Biochemist: The target is Stage 0 sporulation protein A homolog, from Bacillota.

Target sequence: MNIALCAAFLEEDIWESRLLAATFPQKFEITECNSPRGLLSMLELKPFSLLVIVLNGVAGLEAVRQLRQKAPDVPILWISDEDYSLFGYQYHVNRFLRRPVSDMELREAITSCLPMGKEGVENEKNCIM

Starting binder: SRRAREKMRALSEAKADLRRKLYEKRREHVAAGETMEATIEENEKLVRELRRDVEAIFRKYAN

In silico complex, binder last:
Amino acid sequence: MNIALCAAFLEEDIWESRLLAATFPQKFEITECNSPRGLLSMLELKPFSLLVIVLNGVAGLEAVRQLRQKAPDVPILWISDEDYSLFGYQYHVNRFLRRPVSDMELREAITSCLPMGKEGVENEKNCIM
Amino acid sequence: SRRAREKMRALSEAKADLRRKLYEKRREHVAAGETMEATIEENEKLVRELRRDVEAIFRKYAN
Repeated sequence: MNIALCAAFLEEDIWESRLLAATFPQKFEITECNSPRGLLSMLELKPFSLLVIVLNGVAGLEAVRQLRQKAPDVPILWISDEDYSLFGYQYHVNRFLRRPVSDMELREAITSCLPMGKEGVENEKNCIM
Repeated sequence: SRRAREKMRALSEAKADLRRKLYEKRREHVAAGETMEATIEENEKLVRELRRDVEAIFRKYAN
């Protein structure tokens, strides 16, 4: 299962460390993409199960817009410093979070975005209706 | 410039070292049956080490 991570150059290692802990003990491959442009190129090279976008301000907004246009079906977790939840809805991101994000919020968000056959989806089997 | 390239090389090396340590420690924690909380704590320690290294690099190339 492949996760793409796009974050600011010096923040990406912090976020990779948090993603590794939040997915513990599950085995994931995390690909660090140095920029939104790099991630757009990487989408042509390999499939991803989740795109994690941690970019503040307008740069994050533009990245998500372009990524959704290029990858209409890949789940997106978007983390930003401002409340862009309405744009998250507009661009069909699977989860938007405003910083700060706790480790448990991060784990929950990742779990909700992944197309997993885990029993975390027993609600669907039980038909919560 | 050459100085900017040296700075970026140093930063890239520090980041690669952290990444290696993160994955090594994660493997150890999985094998030992550690918890998510213990893994978070160890990862935070490793990230603090990176931040100190990065600060030193920025100071070295500040002039």

Structural biologist: All structures and binding effects here are computed, not measured.

Biochemist: What does the binder mutation L22N do to binding?

Structural biologist: It greatly weakens predicted binding. Leu22, in the binder's first helix, rests against target Ser17 and Leu20. With asparagine, the binder has no reliable placement, possibly because a polar amide suits that leucine surface poorly. The starting sequence remains the working design.

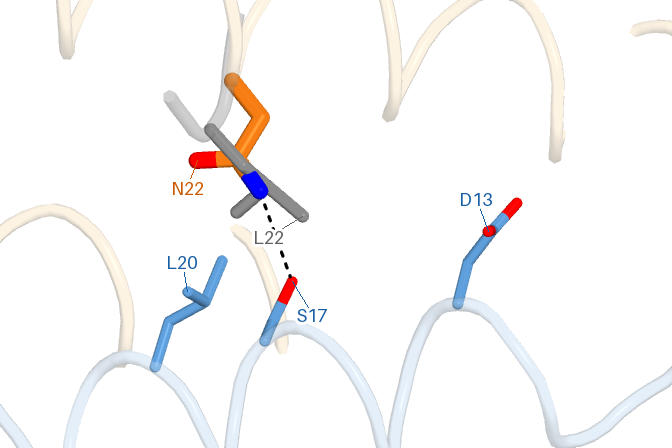
L22N beside target Asp13, Ser17 and Leu20, with the old side chain gray, the new one orange and target residues blue. Dashes in these pictures mark polar contacts in a single prediction; the text counts only contacts that most of the models share.

Biochemist: Does T39V make the association less stable?

Structural biologist: No, it is predicted to become more stable. In the second helix, both threonine and valine lie against target Ala21 and Phe24. Trading a hydroxyl for a methyl probably suits this nonpolar patch, although binder Arg51 loses contact with target Ile14. Val39 enters the working design.

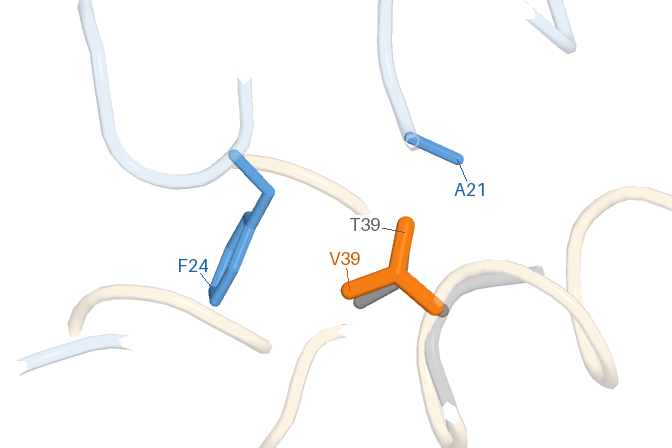
T39V with target Ala21 and Phe24.

Biochemist: Does K15S+R19K tend to improve or spoil binding?

Structural biologist: It tends to spoil predicted binding, so neither mutation stays. In the first helix, Lys15 touches target Phe9 and Leu10 and forms salt bridges with Glu12, Asp13 and Glu32; serine offers just a hydrogen bond to Asp13. Lys19 pairs with target Asp13 and Glu32 but lacks arginine's links to Glu16 and the Ile30 backbone. This trial cannot apportion the loss between them.

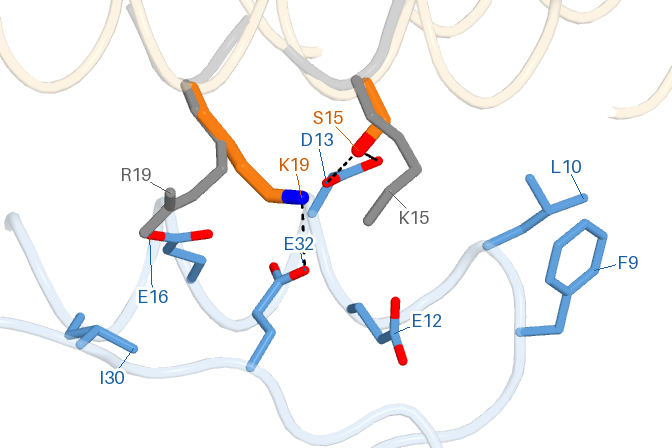
K15S+R19K with target Phe9, Glu12, Asp13, Glu16, Ile30 and Glu32.

Biochemist: Is R19N likely to strengthen binding?

Structural biologist: No, it is expected to weaken it sharply, and Arg19 stays. Asparagine only grazes target Glu16, giving up the salt bridges to Glu16 and Glu32 and the hydrogen bond to the Ile30 backbone. Binder Tyr23 also switches its hydrogen bond from Glu16 to that backbone. Reach and positive charge both seem useful here.

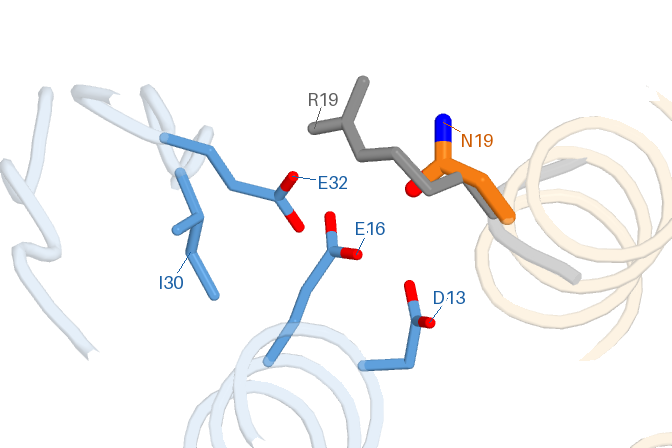
R19N among target Asp13, Glu16, Ile30 and Glu32.

Biochemist: Tell me whether L50A affects binding.

Structural biologist: It doesn't appear to in the predictions. Leu50, in the second helix, leans on target Asp13, while alanine makes no lasting contact, and binder Lys15 loses touch with target Phe9. Leucine's contact seems to contribute little, but the working design keeps it.

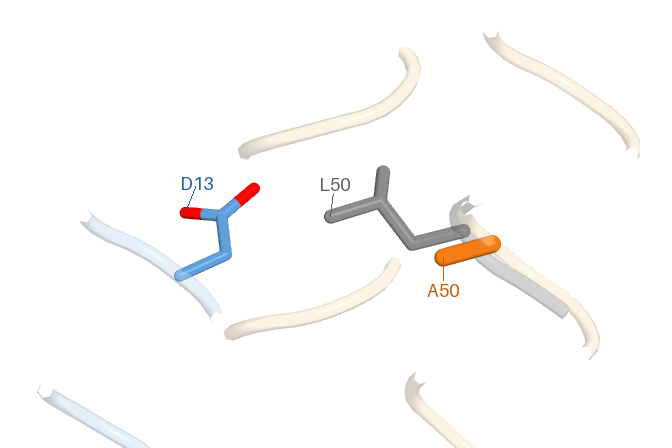
L50A near target Asp13.

Biochemist: What does Y23H do to binding?

Structural biologist: It weakens computed binding by a large margin. Tyr23, in the first helix, hydrogen-bonds to target Glu16 and lies against Leu20. Histidine does both too, so the contacts don't explain the loss. Tyrosine stays.

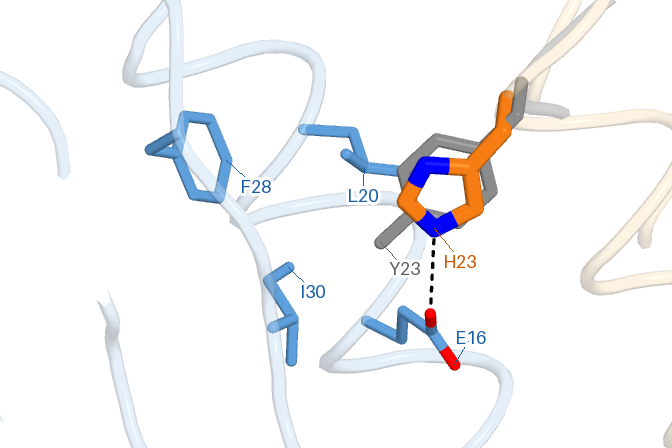
Y23H with target Glu16, Leu20, Phe28 and Ile30.

Biochemist: Does K15Y destabilize the association?

Structural biologist: Yes, the modelled association is far less stable, and Lys15 is retained. No dependable binding arrangement emerges with tyrosine. A bulky, neutral ring presumably cannot replace lysine's charge pairing with target Glu12, Asp13 and Glu32.

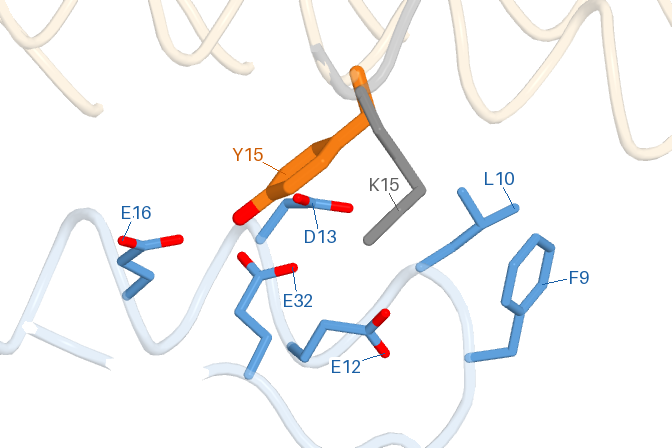
K15Y laid onto the earlier design's pose, with target Phe9, Glu12, Asp13 and Glu32.

Biochemist: Would L18K improve binding or spoil it?

Structural biologist: It is predicted to spoil it, so Leu18 stays. This first-helix leucine sits against target Asp13. Lysine instead hydrogen-bonds to that residue's backbone, without a salt bridge, while binder Arg51 regains target Ile14. Those gains apparently fail to repay the lost packing: a nearby acid does not guarantee that a positive charge helps.

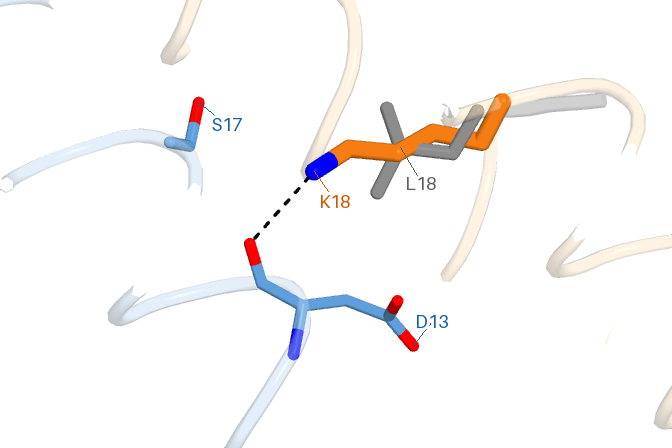
L18K beside target Asp13 and Ser17.

Biochemist: Is R26L likely to strengthen binding?

Structural biologist: No, predicted binding is much weaker. From the first helix, Arg26 hydrogen-bonds to the target backbone at Leu20, Thr23 and Gln26 and to the Thr23 side chain, while resting on Leu20 and Phe24. Leucine's side chain cannot donate hydrogen bonds, which may be why the variant's placement is uncertain. Arg26 remains.

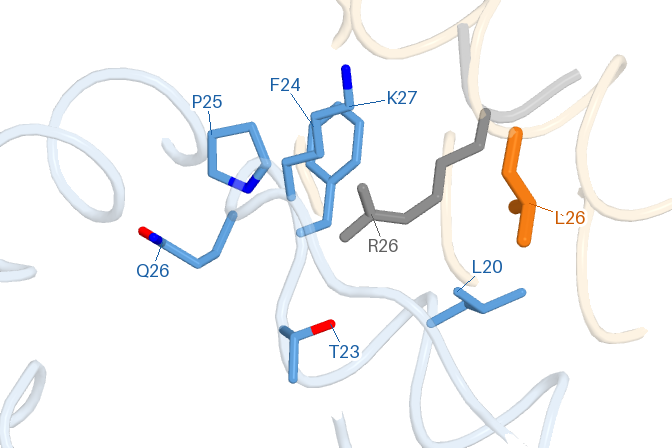
R26L laid onto the earlier design's pose, with target Leu20, Thr23, Phe24 and Gln26.

Biochemist: Tell me whether Y23L+V39I affects binding.

Structural biologist: It seems to: computed binding weakens greatly, and neither mutation is kept. Leucine removes the hydroxyl that binder Tyr23 offers target Glu16, and isoleucine adds bulk where binder Val39 meets target Ala21 and Phe24. The complex is too uncertain to show new contacts, and either change or both could be responsible.

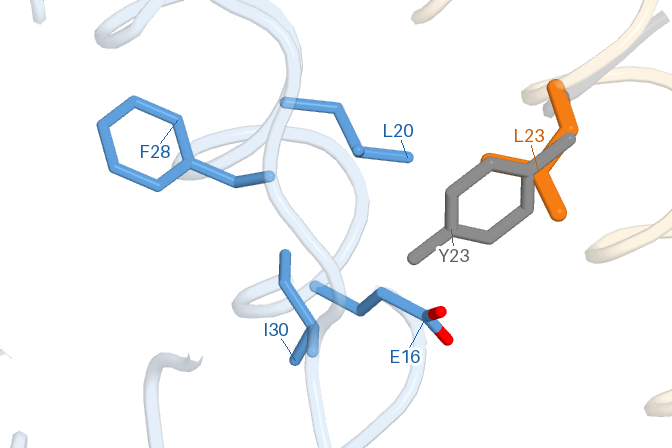
Y23L with target Glu16, Leu20, Phe28 and Ile30.

Biochemist: What does S12F do to binding?

Structural biologist: It strengthens predicted binding. Ser12, in the first helix, has no persistent target contact, whereas phenylalanine reaches Phe9 in a target loop. A larger nonpolar side chain plausibly helps cover that ring. Phe12 joins the working design.

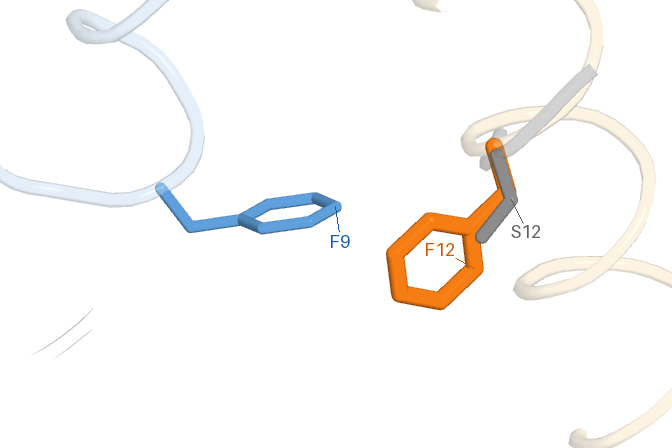
S12F beside target Phe9.

Biochemist: Does K15V make the association less stable?

Structural biologist: Yes, far less stable in the prediction, so lysine stays. Binder Lys15 now hydrogen-bonds to the backbone of target Phe9 and forms salt bridges with Glu12 and Asp13. Valine yields no trustworthy arrangement. Like serine and tyrosine, it lacks the flexible, positively charged side chain this acidic patch seems to favor.

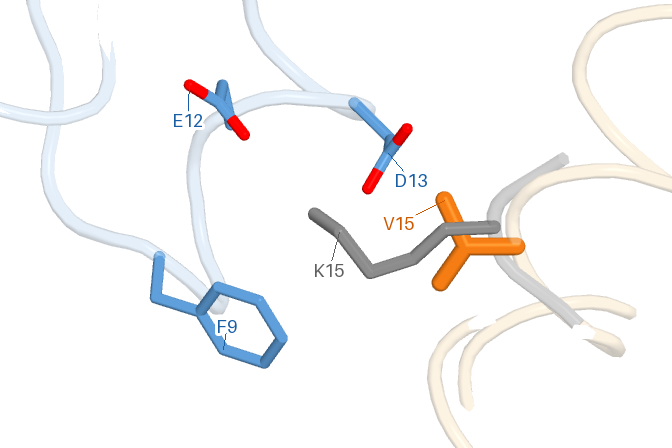
K15V laid onto the earlier design's pose, with target Phe9, Glu12 and Asp13.

Biochemist: Does L50I tend to help or harm binding?

Structural biologist: It is expected to harm it severely and is set aside. Isoleucine only brushes target Asp13, where leucine sits snugly. Lost contact alone is a poor explanation, since alanine is tolerated. Branching close to the backbone may fit this stretch of helix badly.

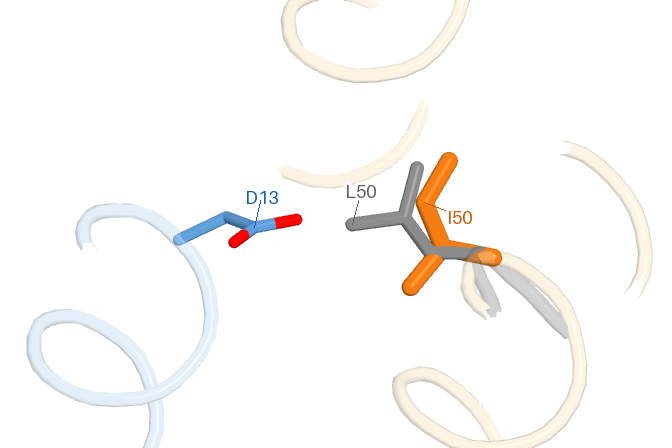
L50I near target Asp13.

Biochemist: Is Y23L alone likely to strengthen binding?

Structural biologist: No, it weakens modelled binding. Leucine keeps the contact with target Leu20 but loses the hydrogen bond to Glu16. Since histidine keeps that bond and still fares badly, tyrosine's size and shape probably matter too. Tyr23 stays.

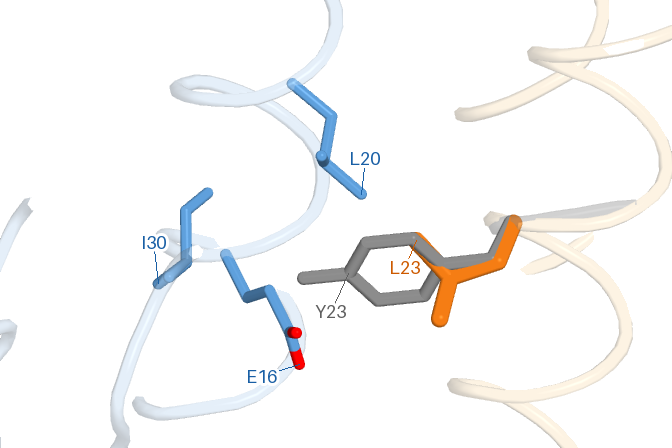
Y23L with target Glu16, Leu20 and Ile30.

Biochemist: Tell me whether M36R affects binding.

Structural biologist: Not noticeably, by the predictions. Met36, in the second helix, lies against target Asp103 and Arg107. Arginine touches target Ala21 and Arg107, bringing like charges together. Gains and penalties may cancel, and the working design keeps methionine.

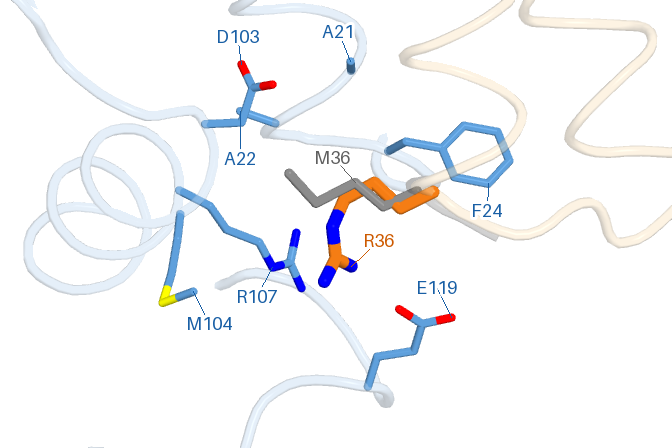
M36R with target Ala21, Asp103, Met104 and Arg107.

Biochemist: What does F12L do to binding?

Structural biologist: Nothing notable; predicted binding holds steady, and Phe12 stays. Leucine only skims target Phe9. Binder Lys15 and Val54 gain contact with target Leu10, while Lys15 loses its bond to the Phe9 backbone and binder Leu50 leaves target Asp13. These shifts may balance, so an aromatic ring seems optional here.

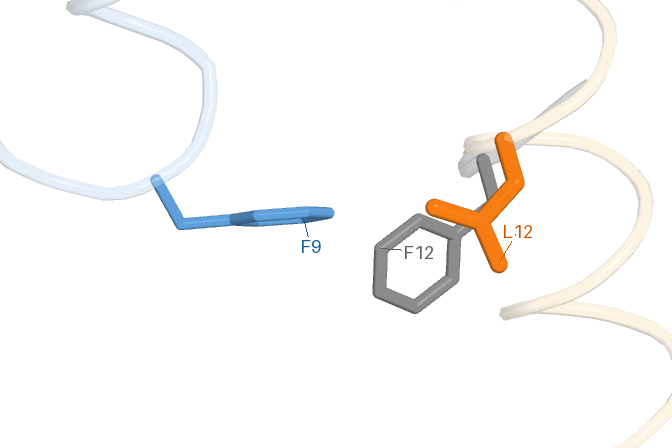
F12L beside target Phe9.

Biochemist: Does L50F destabilize the association?

Structural biologist: No, the computed association becomes more stable, and Phe50 is carried forward. Where leucine meets target Asp13, phenylalanine meets Ile14, plausibly a better partner for a nonpolar group. Binder Lys15 also gains contact with target Leu10 and loses its bond to the Phe9 backbone.

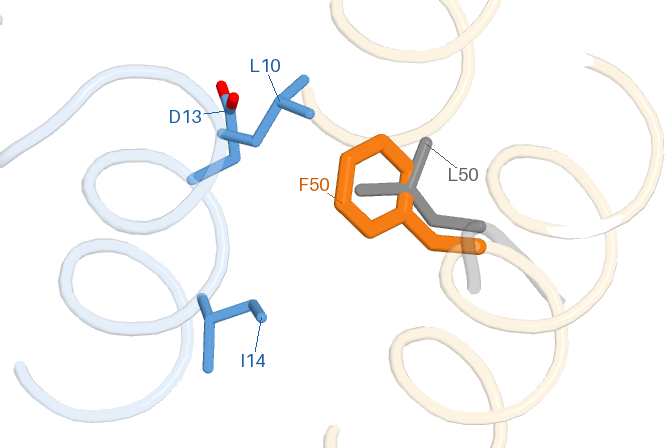
L50F with target Leu10, Asp13 and Ile14.

Biochemist: Would R27D+E34G tend to improve or spoil binding?

Structural biologist: It tends to improve predicted binding, and both mutations enter the working design. Arg27, in the first helix, has no regular target contact, while aspartate grazes target Lys27. Binder loop position 34 only brushes target Phe24, before and after.

Meanwhile, binder Tyr23 gains a hydrogen bond to the target's Ile30 backbone. Binder Arg26 gives up target Leu20 and the Thr23 side chain, settling against Lys27 and bonding to the Phe28 backbone. A better charge match or a more flexible loop might allow this, but neither mutation can be credited alone.

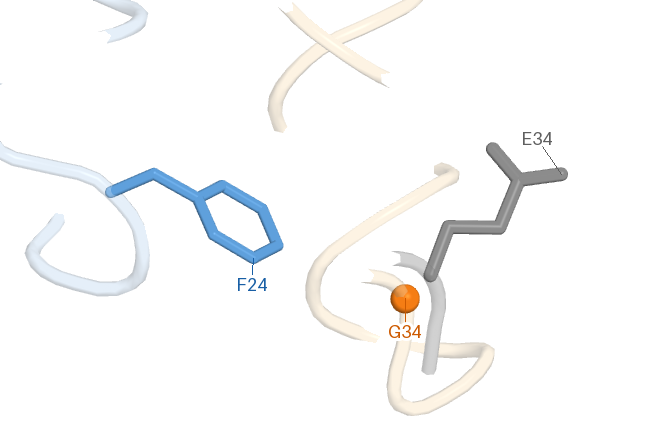
E34G near target Phe24.

Biochemist: Which design is best overall?

Structural biologist: The one carrying S12F+R27D+E34G+T39V+L50F. It is predicted to bind far better than the start, and its interface is modelled with confidence.

Final binder: SRRAREKMRALFEAKADLRRKLYEKRDEHVAAGGTMEAVIEENEKLVREFRRDVEAIFRKYAN

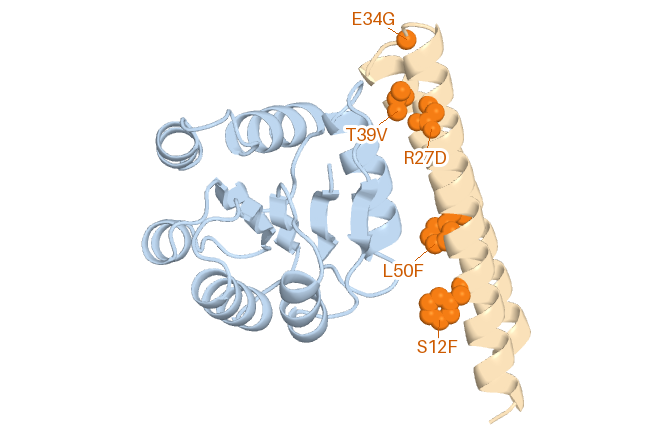
The whole final complex, with the target pale blue, the binder pale orange and side chains that differ from the start as orange spheres.

Biochemist: What does this target want from a binder?

Structural biologist: The predictions favor a first helix with long, positive side chains: Lys15 and Arg19 facing target Glu12, Asp13, Glu16 and Glu32, and Arg26 donating hydrogen bonds to the target's loop backbone. Between them, they favor leucines at binder positions 18 and 22, and Tyr23 spanning target Glu16 and Leu20.

They also favor nonpolar groups around that core: phenylalanine or leucine at binder position 12 near target Phe9, valine at 39 against target Ala21 and Phe24, and phenylalanine at 50. That ring rests on target Asp13 in the final complex, so its benefit may not depend on Ile14. Binder Asp27 and Gly34 are favored as a pair, and position 36 accepts methionine or arginine.

The changes to avoid, according to the predictions, are removing the binder's positive charge at 15, 19 or 26, putting asparagine at 22 or lysine at 18, shrinking Tyr23 to histidine or leucine, and placing isoleucine at 50.